Reshaping an antibody against an HMA domain

The surface this antibody covers is a helical face rich in alanine and dotted with acidic side chains, together with a neighboring loop that offers a phenylalanine. It belongs to an HMA domain-containing protein from Pseudomonadota. All structures and binding outcomes here come from computational prediction, and none is measured.

Target sequence: MYHLNVEDVTCGHCAATVEKAVKAADPKAKVAVNLEAKTASIESDIGPDVFIAAIEDAGYRASFKKSCCSHVD

Starting antibody Fv: VH: QVQLVQSGAEVKKPGASVKVSCKASGYTFTKAIMHWVRQAPGQGLEWMGRILLFNGSTKYAPRLQDRVTMTRDTSTSTVYMELSSLRSEDTAVYYCARSWEFSLDYWGQGTTVTVSS VL: DVVMTQSPLSLPVTLGQPASISCKSSQSIDDSDGNTFLNWFQQRPGQSPRRLIYWISNRASGVPDRFSGSGSGTDFTLKISRVEAEDVGVYYCMQYLGSRITFGQGTRLEIK

Modelled complex:
Amino acid sequence: MYHLNVEDVTCGHCAATVEKAVKAADPKAKVAVNLEAKTASIESDIGPDVFIAAIEDAGYRASFKKSCCSHVD
Amino acid sequence: QVQLVQSGAEVKKPGASVKVSCKASGYTFTKAIMHWVRQAPGQGLEWMGRILLFNGSTKYAPRLQDRVTMTRDTSTSTVYMELSSLRSEDTAVYYCARSWEFSLDYWGQGTTVTVSS
Amino acid sequence: DVVMTQSPLSLPVTLGQPASISCKSSQSIDDSDGNTFLNWFQQRPGQSPRRLIYWISNRASGVPDRFSGSGSGTDFTLKISRVEAEDVGVYYCMQYLGSRITFGQGTRLEIK
């Protein structure tokens, strides 16, 4: 699991659009958008660069959210 | 294991077009980004552009934007790069390379394109 | 666009001695979360490039530990602790930001 920053996602419709973009890239991905944190959490076996590109195609900016050293990878 | 196998060498005249193929195997084709990079004789690496394989969306280097077209065929797991209005300075080895985690982890063997009159 | 500048462009090294290659970006290549996707590639004569280092300092699988990467801001370095004969080739840095890529002009490493 990894996280993307989606700073432009401020409403439920925006969240649904981001989730659809992720599912279009990988139908088997599990995705959840947190509107308060402005993050997308993704479970997938493909890399975050594909999903960032897909979300940008859908009209939203995305970036890889760096996991801090307190996590077990 | 991931493999990228490119089409064979091409000799072209100025003004023609070339279309290079890159067949991917060893991973789910649509789950990656494919980049094209070229290298003129004795020169460095030049990024040409990339294609998202699940939907075909492209982004090209501004220098080449009006001459390059990238497409893919998901049924054959193949990416294509076409360069039109060829000039002698387009003589190069053309590589496909797979993007993963913001890096290029696998490269094709290269396709030599020679443009000469 | 971001320009990646390598130095030196030609690097003759005695076998067994260290080598160091600099790569400088014309502007910050950090993304909005502070990630820096700076990569190093090796191209042996007559071969395709192969990945050595990704994300500044992570060695790719199968790359010997005599290769190391470091840097921050706009200044990045590839080091080879002891040069071996098979290290002859051209070394490229590469930045990856916003699905766009820029290569340095390359550093040719030769045994003198």
């Amino acid at each position: 699991m990894y996280h993307l920053n989606v700073e432009d996602v401020t409403c439920g419709h925006c969240a649904a659009t981001v989730e659809k973009a992720v599912k279009a890239a990988d139908p088997k991905a599990k995705v959840a958008v947190n509107l308060e944190a402005k993050t997308a959490s993704i479970e997938s076996d493909i890399g975050p660069d594909v999903f960032i590109a897909a979300i940008e195609d859908a009209g939203y900016r995305a970036s890889f959210k760096k996991s801090c050293c307190s996590h077990v990878d | 294991q991931v493999q990228l196998v490119q089409s064979g060498a091409e000799v072209k005249k100025p003004g023609a077009s070339v279309k290079v193929s890159c067949k991917a195997s060893g991973y789910t084709f649509t789950k990656a980004i494919m980049h094209w990079v070229r290298q003129a004789p004795g020169q460095g690496l030049e990024w040409m552009g990339r294609i998202l394989l699940f939907n075909g969306s492209t982004k090209y280097a501004p220098r080449l934007q009006d001459r390059v077209t990238m497409t893919r065929d998901t049924s054959t797991s193949t990416v294509y790069m076409e360069l039109s209005s060829l000039r002698s300075e387009d003589t190069a080895v053309y590589y496909c390379a797979r993007s993963w985690e913001f890096s290029l982890d696998y490269w094709g063997q290269g396709t030599t394109v020679t443009v000469s009159s | 666009d971001v320009v990646m500048t390598q130095s030196p462009l030609s690097l003759p090294v005695t076998l067994g001695q260290p080598a160091s290659i600099s790569c400088k970006s014309s502007q910050s290549i950090d993304d909005s979360d502070g990630n820096t996707f700076l990569n190093w590639f090796q191209q042996r004569p007559g071969q395709s490039p192969r990945r050595l280092i990704y994300w500044i300092s992570n060695r790719a699988s199968g790359v010997p530990d005599r290769f190391s990467g470091s840097g921050s801001g706009t200044d990045f370095t590839l080091k080879i602790s002891r040069v071996e004969a098979e290290d002859v080739g051209v070394y490229y840095c590469m930045q990856y930001l916003g699905s766009r890529i820029t290569f340095g002009q390359g550093t040719r490493l030769e045994i003198k």

H: and L: mark the antibody's heavy and light chains, and target residues have no prefix. Numbering is sequential along each chain.

At the start, H:F102 in CDR-H3 nestles against P48, D49, I52 and F64, while CDR-H2 covers the alanines and the light chain meets the loop around F64. Each round is compared with the parent, the best design so far.

What happens with H:S57->Y and L:D33->Y? The design ranks lower. H:Y57 rests against D57, where serine makes a hydrogen bond. In CDR-L1, L:Y33 spreads along S63 to K65 and bonds to the N5 backbone, but loses aspartate's bond to the K66 backbone. Either loss could contribute.

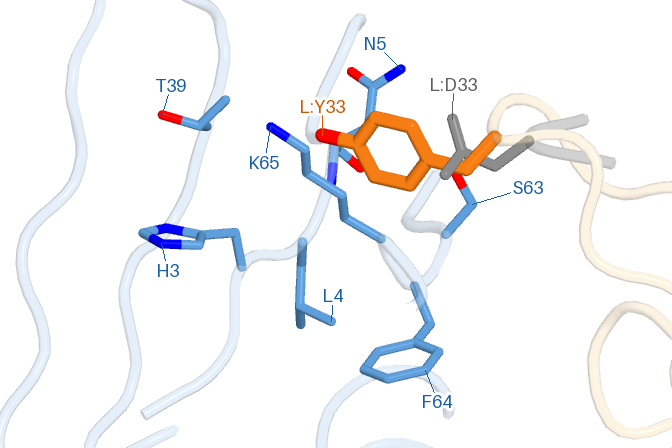
L:D33->Y near N5, S63, F64 and K65, with the old side chain gray, the new one orange and the target blue. Throughout, dashed lines are the polar contacts of just the one model drawn; the discussion ignores those that don't recur across predictions.

How does H:K31->A fare in CDR-H1? It is predicted to be tolerated, and the parent stays. Alanine keeps the contact with I46 but gives up the salt bridge to D45, which suggests that this charge pair adds little.

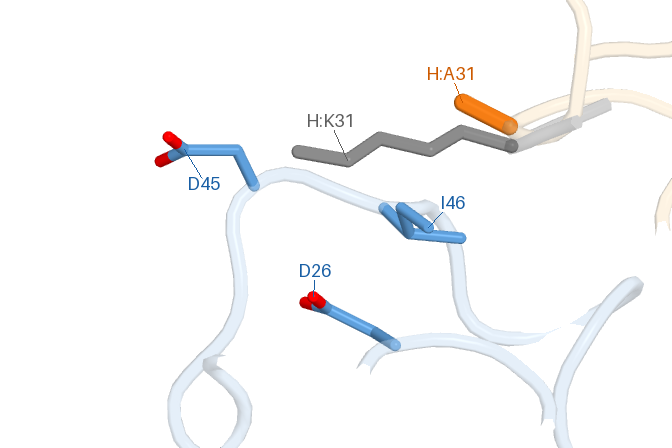
H:K31->A beside D26, D45 and I46.

What about H:K31->F with H:F54->M? The ranking is about the same. H:F31 touches I46 without the salt bridge. Where H:F54 covers A24, A25 and A54, methionine reaches only A25, though new contacts elsewhere, including H:L52 with A54, may compensate.

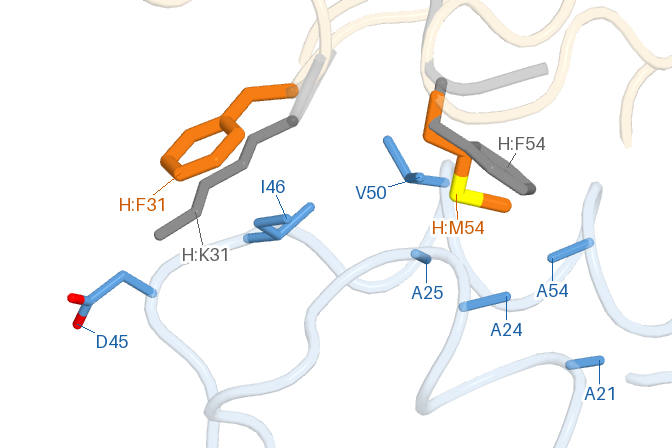
H:F54->M and H:K31->F with A24, A25, D45, I46 and A54.

Do H:L52->R and H:W100->N change the picture? The pair is predicted to be severely damaging. In the parent, H:L52 lies against A53, while H:W100 only grazes the region from D45 to D49. The variant cannot be placed reliably, so its contacts are unknown. A long, charged arginine may suit the alanine patch poorly, but this round cannot separate the replacements.

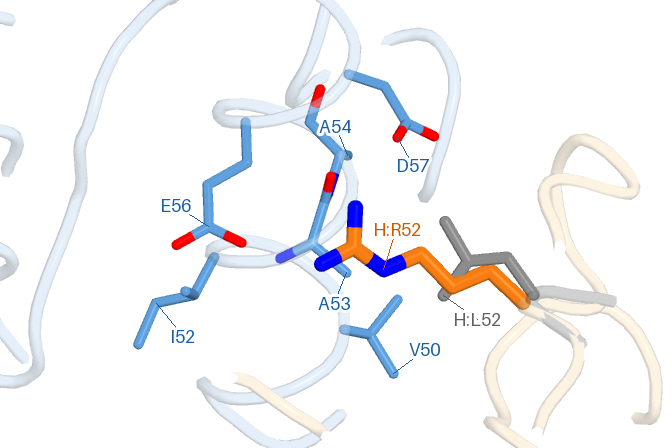
H:L52->R laid onto the parent's pose, near V50, A53, A54 and D57.

What comes of combining H:N55->H, H:S57->Y and L:W55->L? The calculation disfavors them. Histidine gains a contact with A24, but tyrosine again forfeits the hydrogen bond to D57, and leucine loses tryptophan's hold on F64. H:F54 also shifts from A54 to P27. The missing hydrogen bond and aromatic contact are both plausible causes.

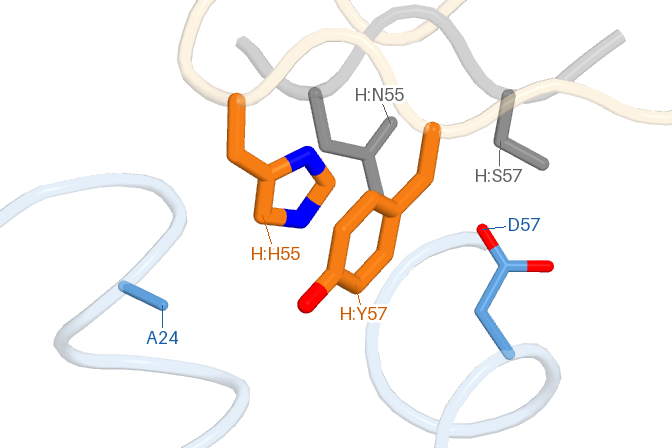
H:S57->Y and H:N55->H with A24 and D57.

How does L:D33->G compare? It is predicted to bind more tightly and becomes the parent. Aspartate's contacts with N5, K65 and K66 give way to a backbone hydrogen bond with S63. Glycine's flexibility may let the loop settle better, and it may spare the cost of stripping water from a carboxylate.

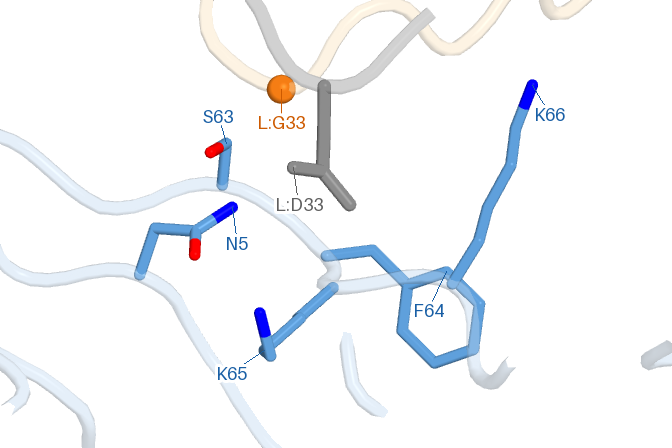
L:D33->G beside N5, S63, F64, K65 and K66.

What do H:A32->H and H:E101->N bring? The design ranks higher, and both are carried forward. Their contacts hardly change: H:H32 still skims V50, and H:N101 keeps the backbone bond to D49. Elsewhere, H:L52 gains A54 and L:D31 gains S63. Removing a negative charge near D49 could ease repulsion, although neither replacement is tested alone.

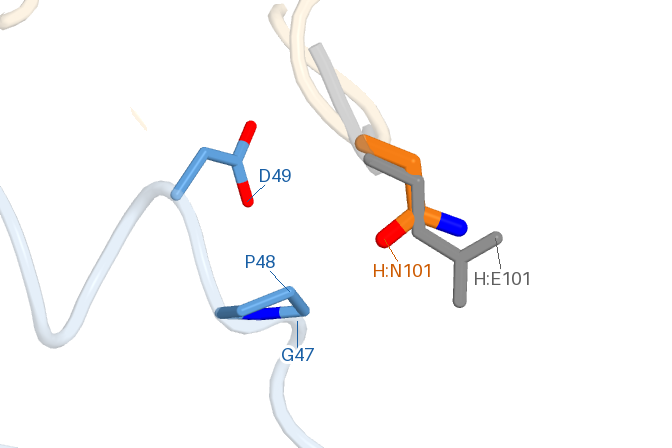
H:E101->N next to G47, P48 and D49.

Where do H:K31->H and H:F54->L land? They rank about level with the parent and are not kept. Histidine retains I46 but not the D45 salt bridge. Leucine keeps A25 and trades A24, V50 and A54 for P27, while L:S99 gains hydrogen bonds to E56, perhaps offsetting the losses.

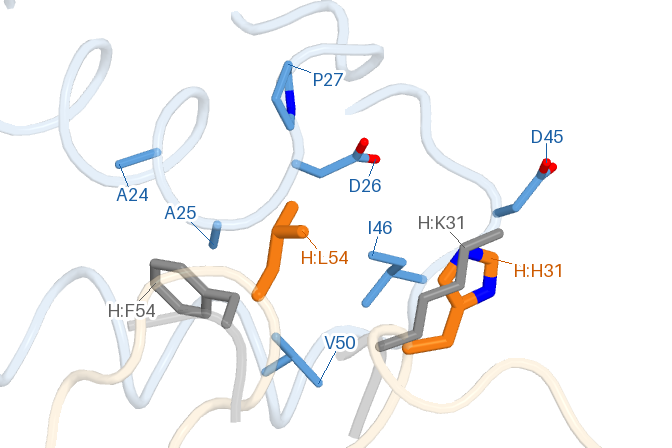
H:F54->L and H:K31->H among A24, A25, P27, D45 and I46.

What follows from H:K31->A, H:N55->S and L:S99->G? Together they are predicted to be advantageous, giving a new parent. H:A31 keeps I46, H:S55 now brushes D57, and L:G99 loses serine's faint contact with A53 and E56. H:L52 exchanges A54 for V50, L:D31 leaves S63, and the salt bridges from H:K31 to D45 and H:R50 to D57 disappear. These contacts do not readily explain the gain.

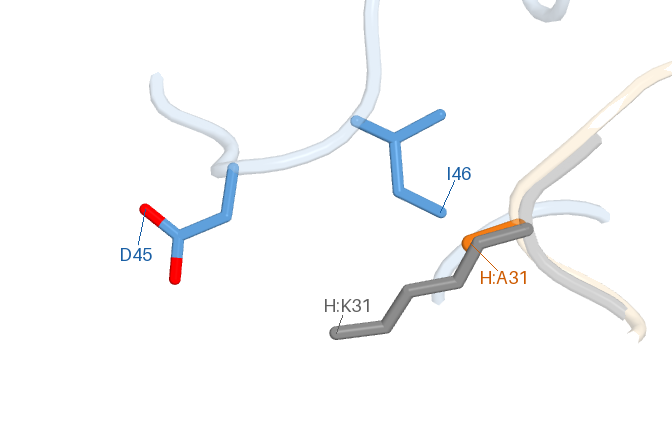
H:K31->A with D45 and I46.

Does pairing H:L52->Y with H:F54->V matter? The ranking barely moves, so the parent stands. Tyrosine leaves V50 and lies across A53, A54 and D57, while valine keeps A24 and A25 but loses A54. H:S55 bonds to D57 and H:K59 pairs with E56, but L:G33 loses its bond to S63. Gains and losses seem to balance.

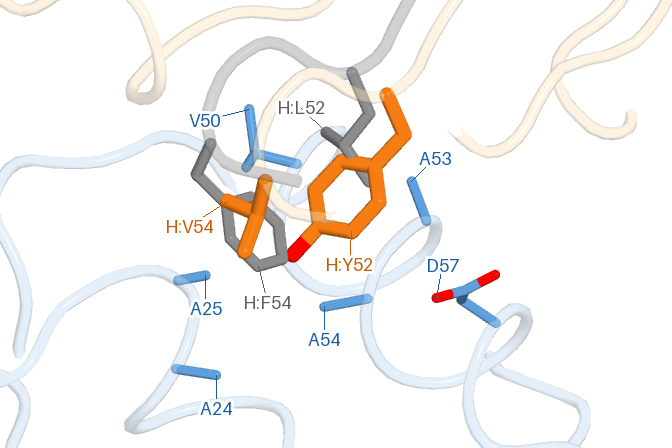
H:L52->Y and H:F54->V with A24, A25, V50, A53, A54 and D57.

How does CDR-H3 respond to H:W100->N and H:N101->T? The pair is predicted to be tolerated, with no advantage. H:N100, like tryptophan, only grazes D49. Threonine swaps the parent's contacts with V72 for one with P48 and preserves the backbone bond to D49, which may be the more important feature.

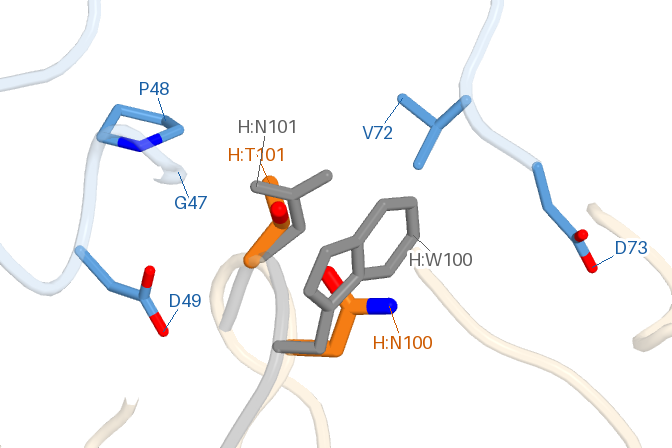
H:N101->T and H:W100->N near P48, D49 and V72.

What is the effect of H:F54->A, H:W100->V and L:S61->F? This design is predicted to bind far more weakly. Alanine touches only A25, giving up A24 and A54. H:V100 remains marginal, and neither L:S61 nor L:F61 steadily meets the target. Lost coverage of the alanines is a plausible cause, despite a restored salt bridge from H:R50 to D57. Yet the tolerated methionine also reaches only A25, so side-chain bulk or the other replacements may matter.

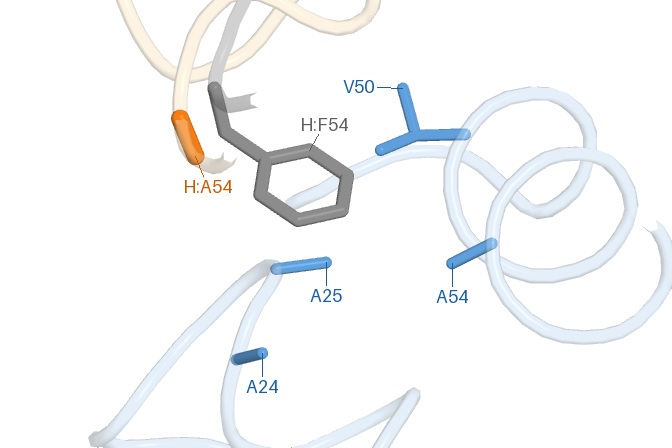
H:F54->A facing A24, A25, V50 and A54.

And H:W100->H alone? It ranks about the same as the parent. Histidine skims D49 and D73 where tryptophan skims D49 and V72, so the larger ring appears to contribute little.

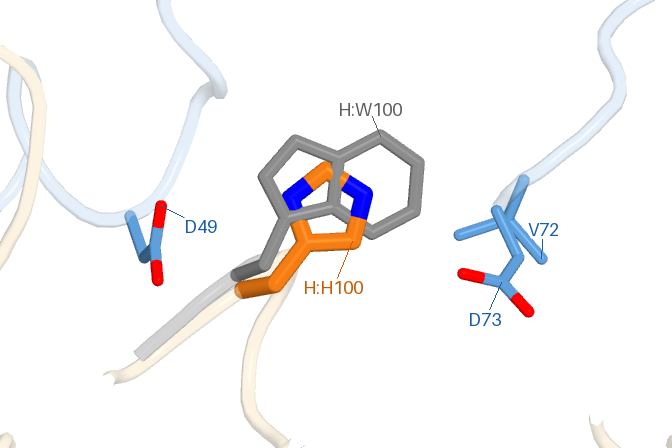
H:W100->H near D49, V72 and D73.

What does H:W100->Q do? The calculation has no clear preference. Glutamine keeps just a glancing contact with D49, suggesting that this position needs no aromatic ring.

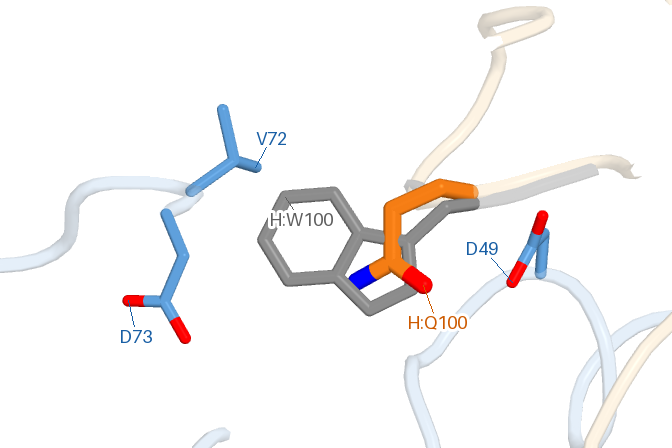
H:W100->Q with D49, V72 and D73.

Where does H:N101->W rank? It comes out about level with the parent and is not kept. Tryptophan preserves the backbone bond to D49 and lies against Y2, G47, P48, F64 and V72, but loses asparagine's hydrogen bond to the V72 backbone. The broader contact may only offset that loss and the cost of fitting a large ring.

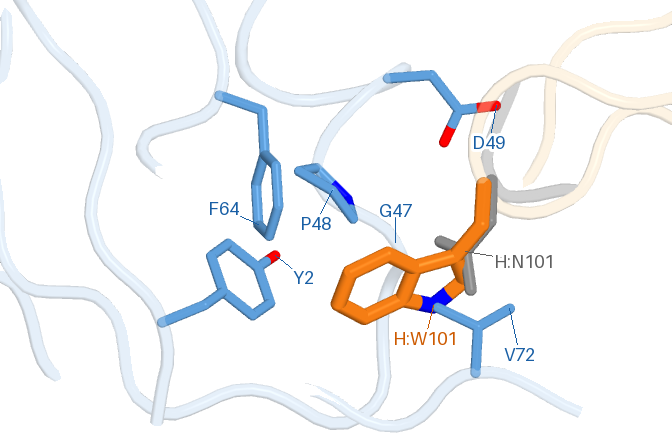
H:N101->W among Y2, G47, P48, D49, F64 and V72.

How does H:W100->N behave by itself? It is predicted to be tolerated, leaving the parent in place. Asparagine drops the faint V72 contact and still brushes D49. This points to H:L52->R as the likelier cause of the severe drop when the two are paired, although the parent has changed since then.

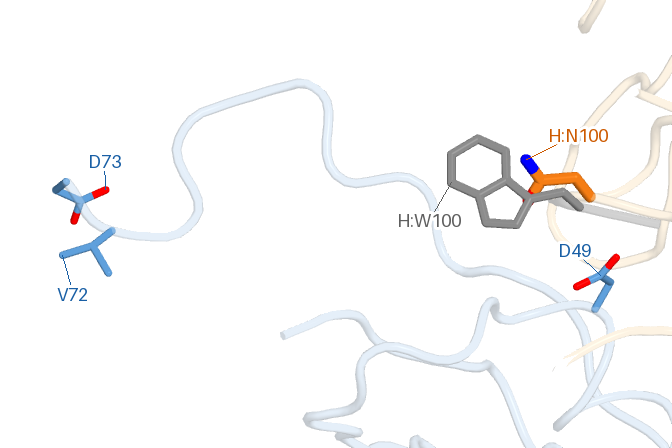
H:W100->N beside D49, V72 and D73.

What does H:A31->Y bring? The ranking is essentially unchanged, and alanine stays. Tyrosine rests on I46 just as alanine does, and its extra bulk finds no new partner.

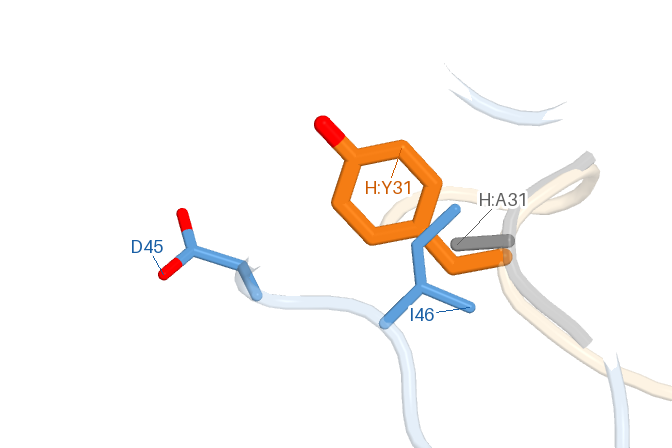
H:A31->Y next to D45 and I46.

The best design overall carries H:K31->A, H:A32->H, H:N55->S, H:E101->N, L:D33->G and L:S99->G. It ranks far higher than the start, and its interface is predicted with confidence.

Final antibody Fv: VH: QVQLVQSGAEVKKPGASVKVSCKASGYTFTAHIMHWVRQAPGQGLEWMGRILLFSGSTKYAPRLQDRVTMTRDTSTSTVYMELSSLRSEDTAVYYCARSWNFSLDYWGQGTTVTVSS VL: DVVMTQSPLSLPVTLGQPASISCKSSQSIDDSGGNTFLNWFQQRPGQSPRRLIYWISNRASGVPDRFSGSGSGTDFTLKISRVEAEDVGVYYCMQYLGGRITFGQGTRLEIK

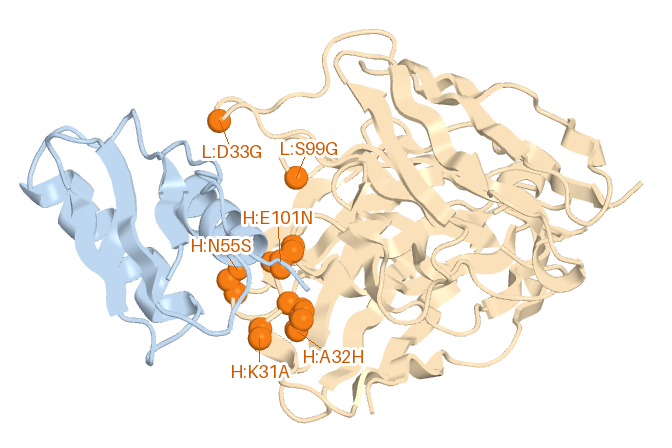
The whole final complex, with the target pale blue, the antibody pale orange and the side chains that differ from the start as orange spheres.

The predictions favor a binder that covers this target's nonpolar patches and offers its acidic groups neutral hydrogen-bond partners. H:F102, which is never varied, sits against P48, I52 and F64, with the aromatic L:W55 also on F64. D49 accepts bonds from H:S99 and the CDR-H3 backbone, and D57 from the small H:S57. On the helical face, H:I33 covers V50, while H:52 and H:54 appear to want uncharged side chains with some hydrophobic bulk.

At the edges, the calculation favors glycine at L:33, the only gain traced to a single replacement, and possibly a neutral residue at H:101. H:31 and H:100 accept varied side chains, and the salt bridge to D45 seems dispensable. The choices to avoid, though each is seen only in combination, are arginine at H:52, alanine at H:54, tyrosine at H:57 and loss of the aromatic ring at L:55.